# Side-chain changes in an antibody Fv against the CBM2 domain of endoglucanase A

The starting design was an antibody Fv set against a face made mostly of β-strands on the CBM2 domain of Thermobispora bispora endoglucanase A. All structures and binding effects here are model predictions, and experiments might show otherwise.

Target: QPPAGRACEATYALVNQWPGGFQAEVTVKNTGSSPINGWTVQWTLPSGQSITQLWNGDLSTSGSNVTVRNVSWNGNVPAGGSTSFGFLGSGTGQLSSSITCSAS

Starting design: VH: QVQLVQSGAEVKKPGASVKVSCKASGYSFNLPFVHWVRQAPGQGLEWMGYIIPVFGYAKYAQNFQDRVTMTRDTSISTAYMELSRLRSDDTAVYYCARPSPRGFGHGLAYWGQGTTVTVSS VL: DIVMSQSPSSLSASVGDRVTITCKSSQSVFYKNRNRYRLAWYQQKPGKSPKLLIYWADNLDSGVPDRFSGSGSGTDFTLTISSLQPEDFATYYCQQSYNLYTFGQGTKLEIK

Computed backbone of the complex, before any changes:
Amino acid sequence: QPPAGRACEATYALVNQWPGGFQAEVTVKNTGSSPINGWTVQWTLPSGQSITQLWNGDLSTSGSNVTVRNVSWNGNVPAGGSTSFGFLGSGTGQLSSSITCSAS
Amino acid sequence: QVQLVQSGAEVKKPGASVKVSCKASGYSFNLPFVHWVRQAPGQGLEWMGYIIPVFGYAKYAQNFQDRVTMTRDTSISTAYMELSRLRSDDTAVYYCARPSPRGFGHGLAYWGQGTTVTVSS
Amino acid sequence: DIVMSQSPSSLSASVGDRVTITCKSSQSVFYKNRNRYRLAWYQQKPGKSPKLLIYWADNLDSGVPDRFSGSGSGTDFTLTISSLQPEDFATYYCQQSYNLYTFGQGTKLEIK
Repeated sequence: QPPAGRACEATYALVNQWPGGFQAEVTVKNTGSSPINGWTVQWTLPSGQSITQLWNGDLSTSGSNVTVRNVSWNGNVPAGGSTSFGFLGSGTGQLSSSITCSAS
Repeated sequence: QVQLVQSGAEVKKPGASVKVSCKASGYSFNLPFVHWVRQAPGQGLEWMGYIIPVFGYAKYAQNFQDRVTMTRDTSISTAYMELSRLRSDDTAVYYCARPSPRGFGHGLAYWGQGTTVTVSS
Repeated sequence: DIVMSQSPSSLSASVGDRVTITCKSSQSVFYKNRNRYRLAWYQQKPGKSPKLLIYWADNLDSGVPDRFSGSGSGTDFTLTISSLQPEDFATYYCQQSYNLYTFGQGTKLEIK
């Protein structure tokens, strides 16, 4: 469980799109009242979508389930502050599930 | 340890085309964007467009859209910019450049050495 | 397209002076998701490639001396050099990256 006063939200933005590919940015906002010391973002890839290249995050996948954790330099986010990671993918770039954020 | 090394100077006649290469060394070609920027003698910097090497997708500045083509060869870590129907006012230094790996919306942190293209009769 | 207007176009200053260069965007370059302005500053010396100094309007790039600082709000942005050094005489450019990429016309800083 996250410590009291720590919370985050992830916001998905489709930044660019072309035939067969897309560019996305995910903004991680500290919506809590305390600094956070790490974040984890999760969502499920829609059928036909894959992640080709991801930066500013530590990507792991299990089937269609995606987990992105902060890297060494962007995990500490003050209250009301934000950070982000980005990626390129194959497919149309639409989400098929909600995107969630967990704070440490 | 990102290095961008560009092809050598070119002299062209009006109406010709020029193709400038930008070879990444170190770990820089793994990054998602290569930008092209030019600078006419005594003038400021002018953004021309970028390419996303993994996809070969390019986006161009409006005023170059009909004359510029940006491509790449991933097997040799090289991006290319080709400008056609050259005019004397295309005389400039052409740079390739890339954003920092730490984020998008940042400026262009890595620059090639520049390629001088001279267009004269 | 977003037009970036710099002033002055040139200035002369002495080593040790405080220098201010301004840049104005024709429309907002504010990215709400990050609460940041997509605005960068570059230094360029004759015959050399540009060097990134500042991104997000006020963040120094790695290795840039702390005598350089950036500020701004709305559409008005400032690059300040608090105490000029001999190596700071150069041309300075602002650049927006909010909608594509557009450079200001440059400001040439010359030794007096």

Numbering is sequential along each chain. Binder residues are marked VH or VL, and unmarked residues belong to the target.

VH I52, VH F55 and VH Y57 of CDR-H2 gathered around target W18. VH P32 and VH F104 lay against W55, and VH R102 against W73. CDR-L1 covered a polar patch around E25, T27 and S84, where VL R38 formed a salt bridge with E25. Each trial was compared with the baseline, the best design up to that point.

## 1. VH F104M + VL N33I + VL R34H

VH F104M + VL N33I + VL R34H increased predicted affinity and became the baseline. Whereas the phenylalanine had rested on W55, the flexible VH M104 lay along E25, S84 and F85, and VH P101 took up contact with W55. VL H34 traded the arginine's hydrogen bonds to S82 and S84 for bonds to E25 and T27, while VL Y31 lost its bond to E25. VL I33 touched T27 more lightly than the asparagine had. The polar patch may have been better fitted, but no single substitution could be credited.

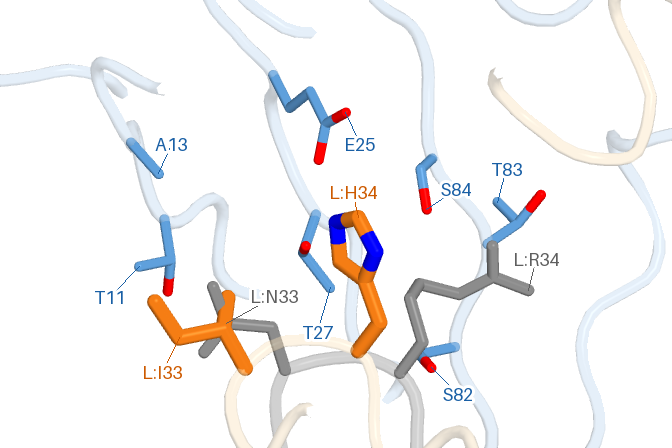
VL R34H and VL N33I near target E25, T27, S82 and S84, with old side chains gray, new ones orange and target residues blue. The close-ups each come from a single predicted structure, whose polar contacts are dashed; the text follows the consensus of the predictions, so the two can differ.

## 2. VH L31F + VH V54T + VH R102W

With VH L31F + VH V54T + VH R102W, predicted affinity decreased sharply. VH T54 hydrogen-bonded to Q53, which the valine had leaned on, and VH W102 kept the W73 contact while adding N56 and N74. However, VH F31 lacked the leucine's contact with W55, and VH P101 also left that ring. Uncovering W55 may have outweighed the gains.

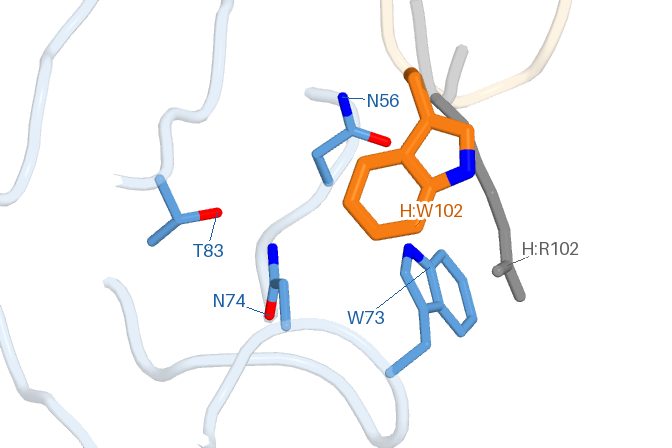
VH R102W beside target N56, W73 and N74.

## 3. VL D61E + VL N99K

VL D61E + VL N99K left predicted affinity about the same, and the baseline stood. Neither position engaged the target before or after, which may explain why a longer acid and an added positive charge mattered little.

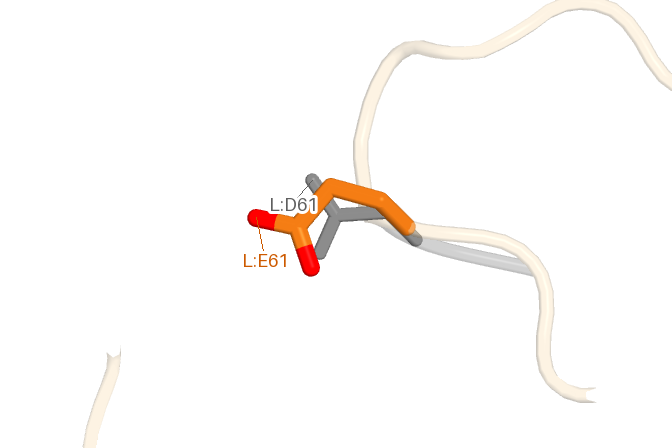
VL D61E, with no target residue close enough to draw.

## 4. VH L31M + VH S100N + VH G107A

VH L31M + VH S100N + VH G107A probably decreased predicted affinity and was not kept. VH M31 grazed Q53 instead of covering W55, and VH P32 lost both W55 and L88. The two CDR-H3 positions had no consistent target contact, so any effect of theirs was presumably indirect.

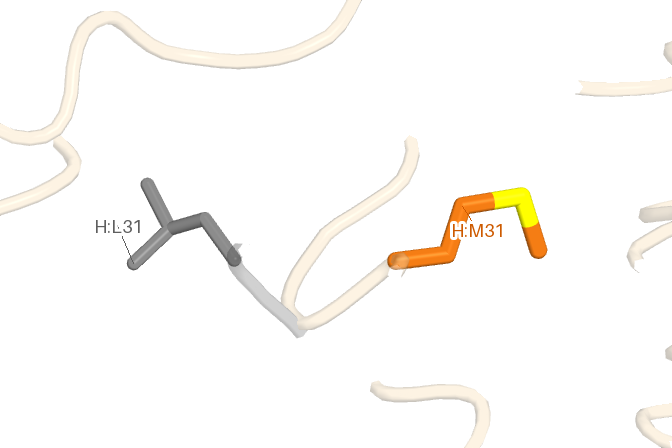
VH L31M, with the old binder laid onto the new pose.

## 5. VH V34A + VH P53L

After VH V34A + VH P53L, predicted affinity was essentially unchanged, so the baseline stayed. Neither position met the target in either form. Elsewhere, CDR-H2 gained contact with L88, while VH P101 lost W55 and VL H34 lost E25, shifts that may have cancelled out.

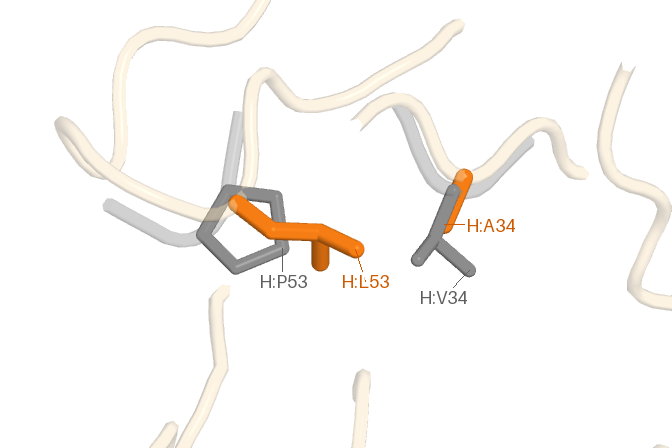
VH V34A and VH P53L, with no target residue in range.

## 6. VH L31M + VH L108F

VH L31M + VH L108F gave a slight increase in predicted affinity and was carried forward. VH M31 lay against W55 as the leucine had, and VH F108, like its predecessor, stayed off the target. Methionine's polarizable sulfur suits an aromatic ring, but the unchanged contacts did not explain the gain.

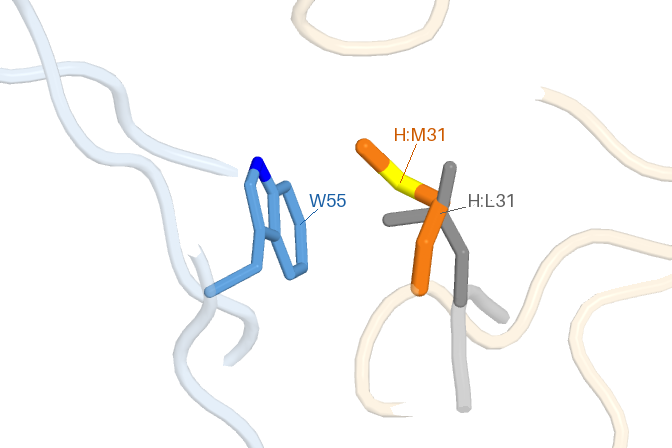
VH L31M beside target W55.

## 7. VH V54Q + VL Y31W

VH V54Q + VL Y31W made no appreciable difference to predicted affinity and was set aside. VH Q54 formed a hydrogen bond with T52, where the valine had only brushed Q53 and L88. VL W31 remained as peripheral as the tyrosine. An exposed hydrogen bond competes with water, so the new one may have added little.

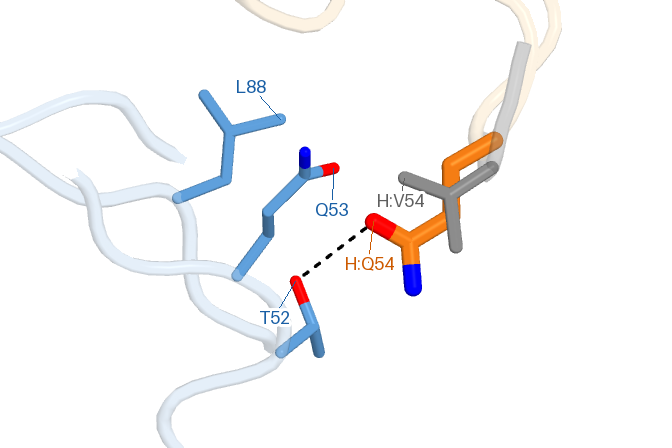
VH V54Q near target T52, Q53 and L88.

## 8. VH N30D + VH M31Q + VH G103H

VH N30D + VH M31Q + VH G103H slightly decreased predicted affinity. VH D30 turned a glancing contact into a backbone hydrogen bond with Q53, and VH position 103 remained off the target. VH Q31 gave up the methionine's contact with W55, plausibly because a polar amide is a poorer partner for that ring.

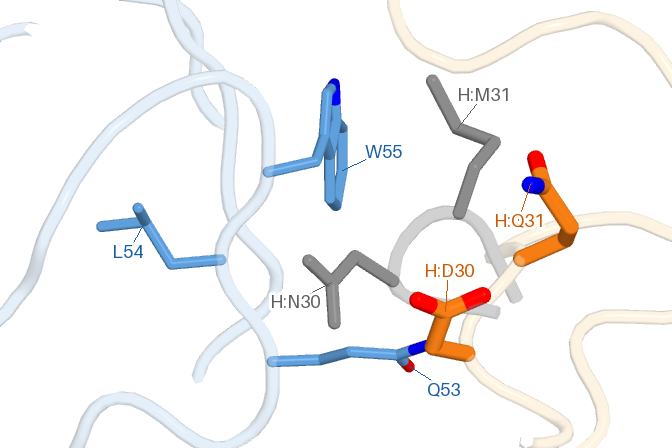
VH N30D and VH M31Q alongside target Q53, L54 and W55.

## 9. VH S100N + VL K32S

With VH S100N + VL K32S, predicted affinity increased slightly, giving a new baseline. Neither position held a target contact before or after, so the interface offered no explanation. Two of the substitutions from trial 4 had now appeared in improved designs, leaving VH G107A as the main suspect there.

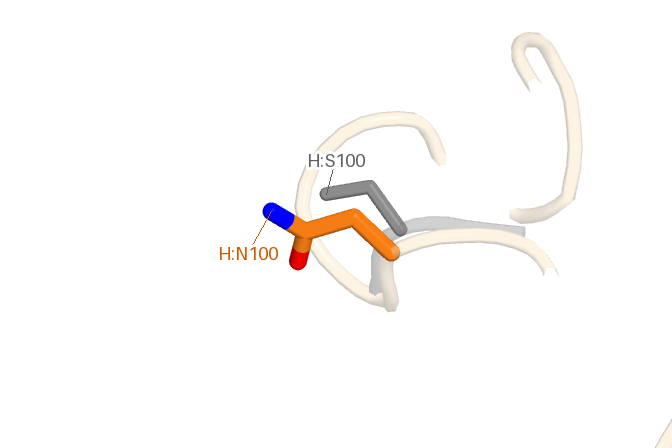
VH S100N, with no target residue near enough to show.

## 10. VH F29S + VH G105S + VL D61E

VH F29S + VH G105S + VL D61E caused a large decrease in predicted affinity. None of these positions contacted the target, yet VH M31 lost W55, which VH P32 picked up, and VH N30 switched its hydrogen bond from L54 to Q53. Since VL D61E had been tolerated in trial 3, the lost phenylalanine or glycine may have supported loop shape.

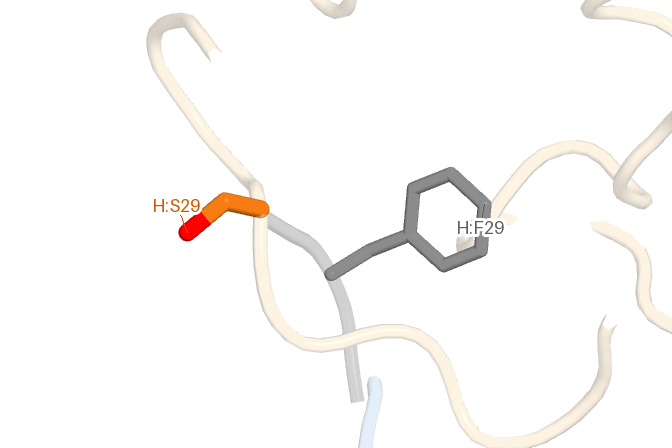
VH F29S, with the old binder superposed on the new pose.

## 11. VH F29S + VH P99D

For VH F29S + VH P99D, predicted affinity decreased steeply. Unlike the phenylalanine, VH S29 reached Q53 and made a backbone hydrogen bond, while VH position 99 stayed out of contact. VH M31 again lost W55, and VH N30 its bond to L54. This suggested that VH F29 braces CDR-H1, although replacing a rigid proline with an acid could also have contributed.

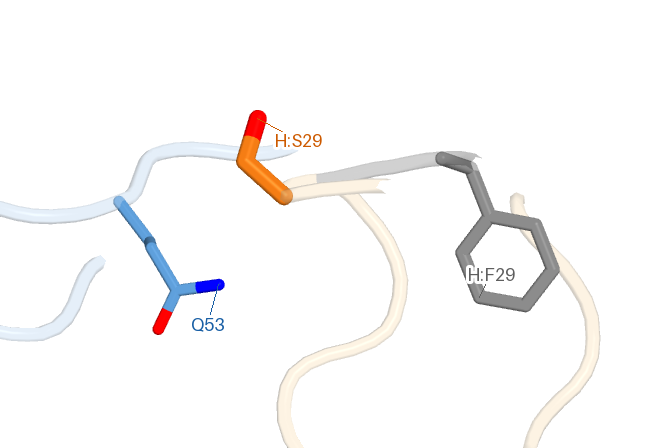
VH F29S near target Q53, with the old binder laid onto the new pose.

## 12. VH N30K + VH P101L + VL Y98L

VH N30K + VH P101L + VL Y98L held predicted affinity roughly level and was not adopted. VH L101 preserved both the proline's contact with W55 and its backbone hydrogen bond to N56, so either nonpolar residue seemed to serve. VH K30 lost the bond to L54, and VL position 98 remained outside the interface. VH M31 also lost W55 as VH P32 gained it, so that exchange did not always bring a penalty.

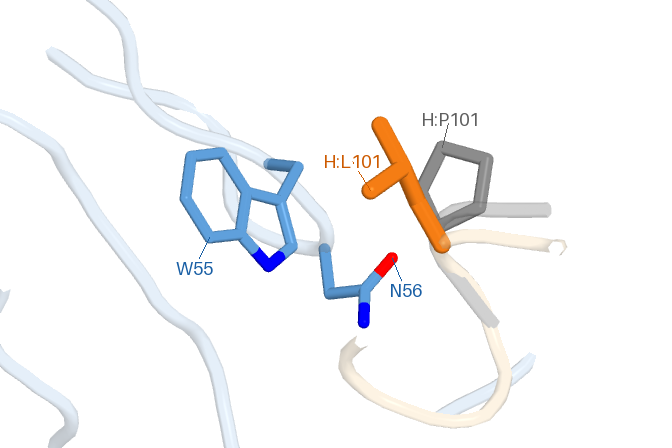
VH P101L beside target W55 and N56.

## 13. VH G105S + VH G107A

VH G105S + VH G107A decreased predicted affinity. Neither the glycines nor their replacements engaged the target, but CDR-H1 contacts rearranged much as in trial 10. Glycine allows tight turns and close packing, so added side chains may have reshaped CDR-H3 and shifted the pose.

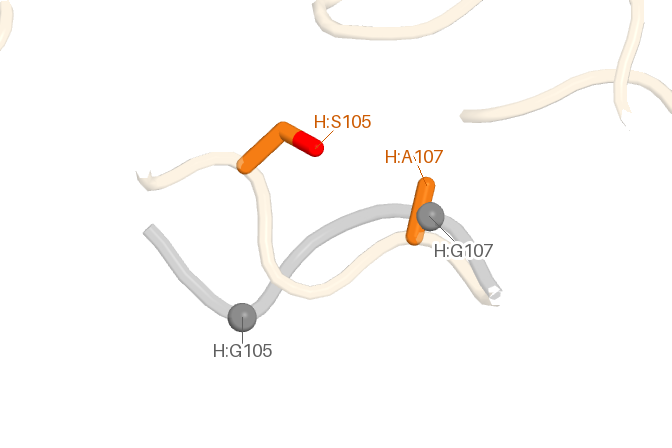
VH G105S and VH G107A, with the old binder overlaid on the new pose.

## 14. VH F33W + VH R102L

Under VH F33W + VH R102L, the decrease in predicted affinity was large. VH W33 retained Q23 and W55 but lost L88, perhaps because the larger ring fitted poorly among them. VH L102 still lay against W73, though without the charge that lets arginine form a cation–π interaction. Either substitution could have been responsible.

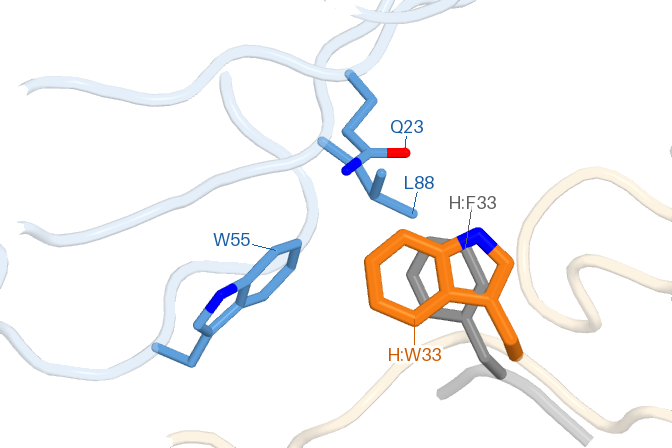
VH F33W among target Q23, W55 and L88.

## 15. VH N30R + VL Y98L

VH N30R + VL Y98L scarcely altered predicted affinity, and the baseline was retained. VH R30 reproduced the asparagine's hydrogen bond to the L54 backbone, consistent with both being donors. VL position 98 again had no target partner.

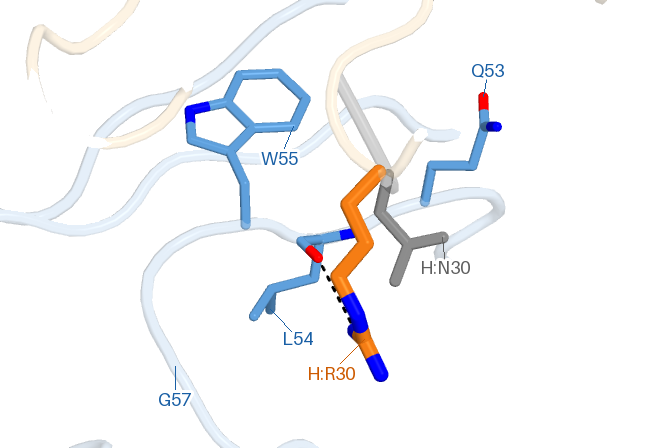
VH N30R near target Q53, L54 and W55.

## 16. VH N30T + VH G107A

VH N30T + VH G107A greatly decreased predicted affinity. VH T30 bonded through the backbone to Q53 in place of the asparagine's link to L54, while VH M31 lost W55 and VH F33 lost L88. VH A107 made no target contact. It was nevertheless the likelier cause, because VH position 30 had tolerated lysine and arginine, whereas every design with VH G107A appeared to lose ground.

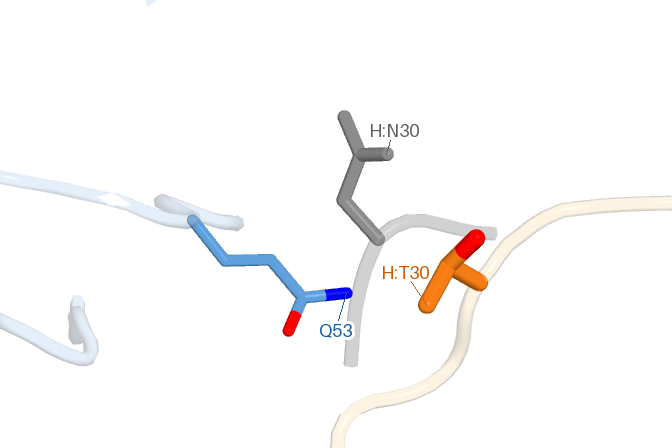
VH N30T beside target Q53, with the old binder laid onto the new pose.

## The best design

The design from trial 9 was the best overall, with a confidently modelled interface and a large increase in predicted affinity over the start. It carried VH L31M + VH S100N + VH F104M + VH L108F + VL K32S + VL N33I + VL R34H.

Final design: VH: QVQLVQSGAEVKKPGASVKVSCKASGYSFNMPFVHWVRQAPGQGLEWMGYIIPVFGYAKYAQNFQDRVTMTRDTSISTAYMELSRLRSDDTAVYYCARPNPRGMGHGFAYWGQGTTVTVSS VL: DIVMSQSPSSLSASVGDRVTITCKSSQSVFYSIHNRYRLAWYQQKPGKSPKLLIYWADNLDSGVPDRFSGSGSGTDFTLTISSLQPEDFATYYCQQSYNLYTFGQGTKLEIK

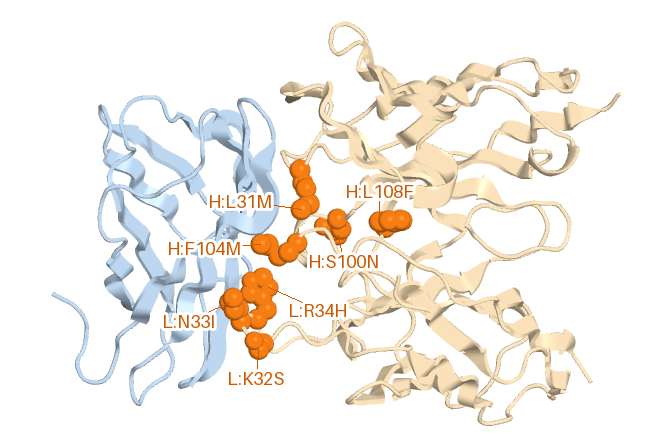
The final complex, with the target pale blue, the binder pale orange and side chains that differ from the start as orange spheres.

## What this target wants from a binder

The predictions favored covering the target's tryptophans with largely nonpolar side chains: VH I52, VH F55 and VH Y57 at W18, and VH M31, VH F33 and VH P101 at W55. Arginine was the favored partner for W73, at VH position 102. At the polar patch, they favored flexible VH M104 together with hydrogen-bonding VL H34, alongside the retained salt bridge from VL R38 to E25.

They disfavored designs that replaced VH F29, VH G105 or VH G107, which probably shape the loops, and designs that enlarged VH F33 or made VH R102 hydrophobic, although none of these changes was tested alone. New hydrogen bonds to target T52 or Q53 came with no predicted gain.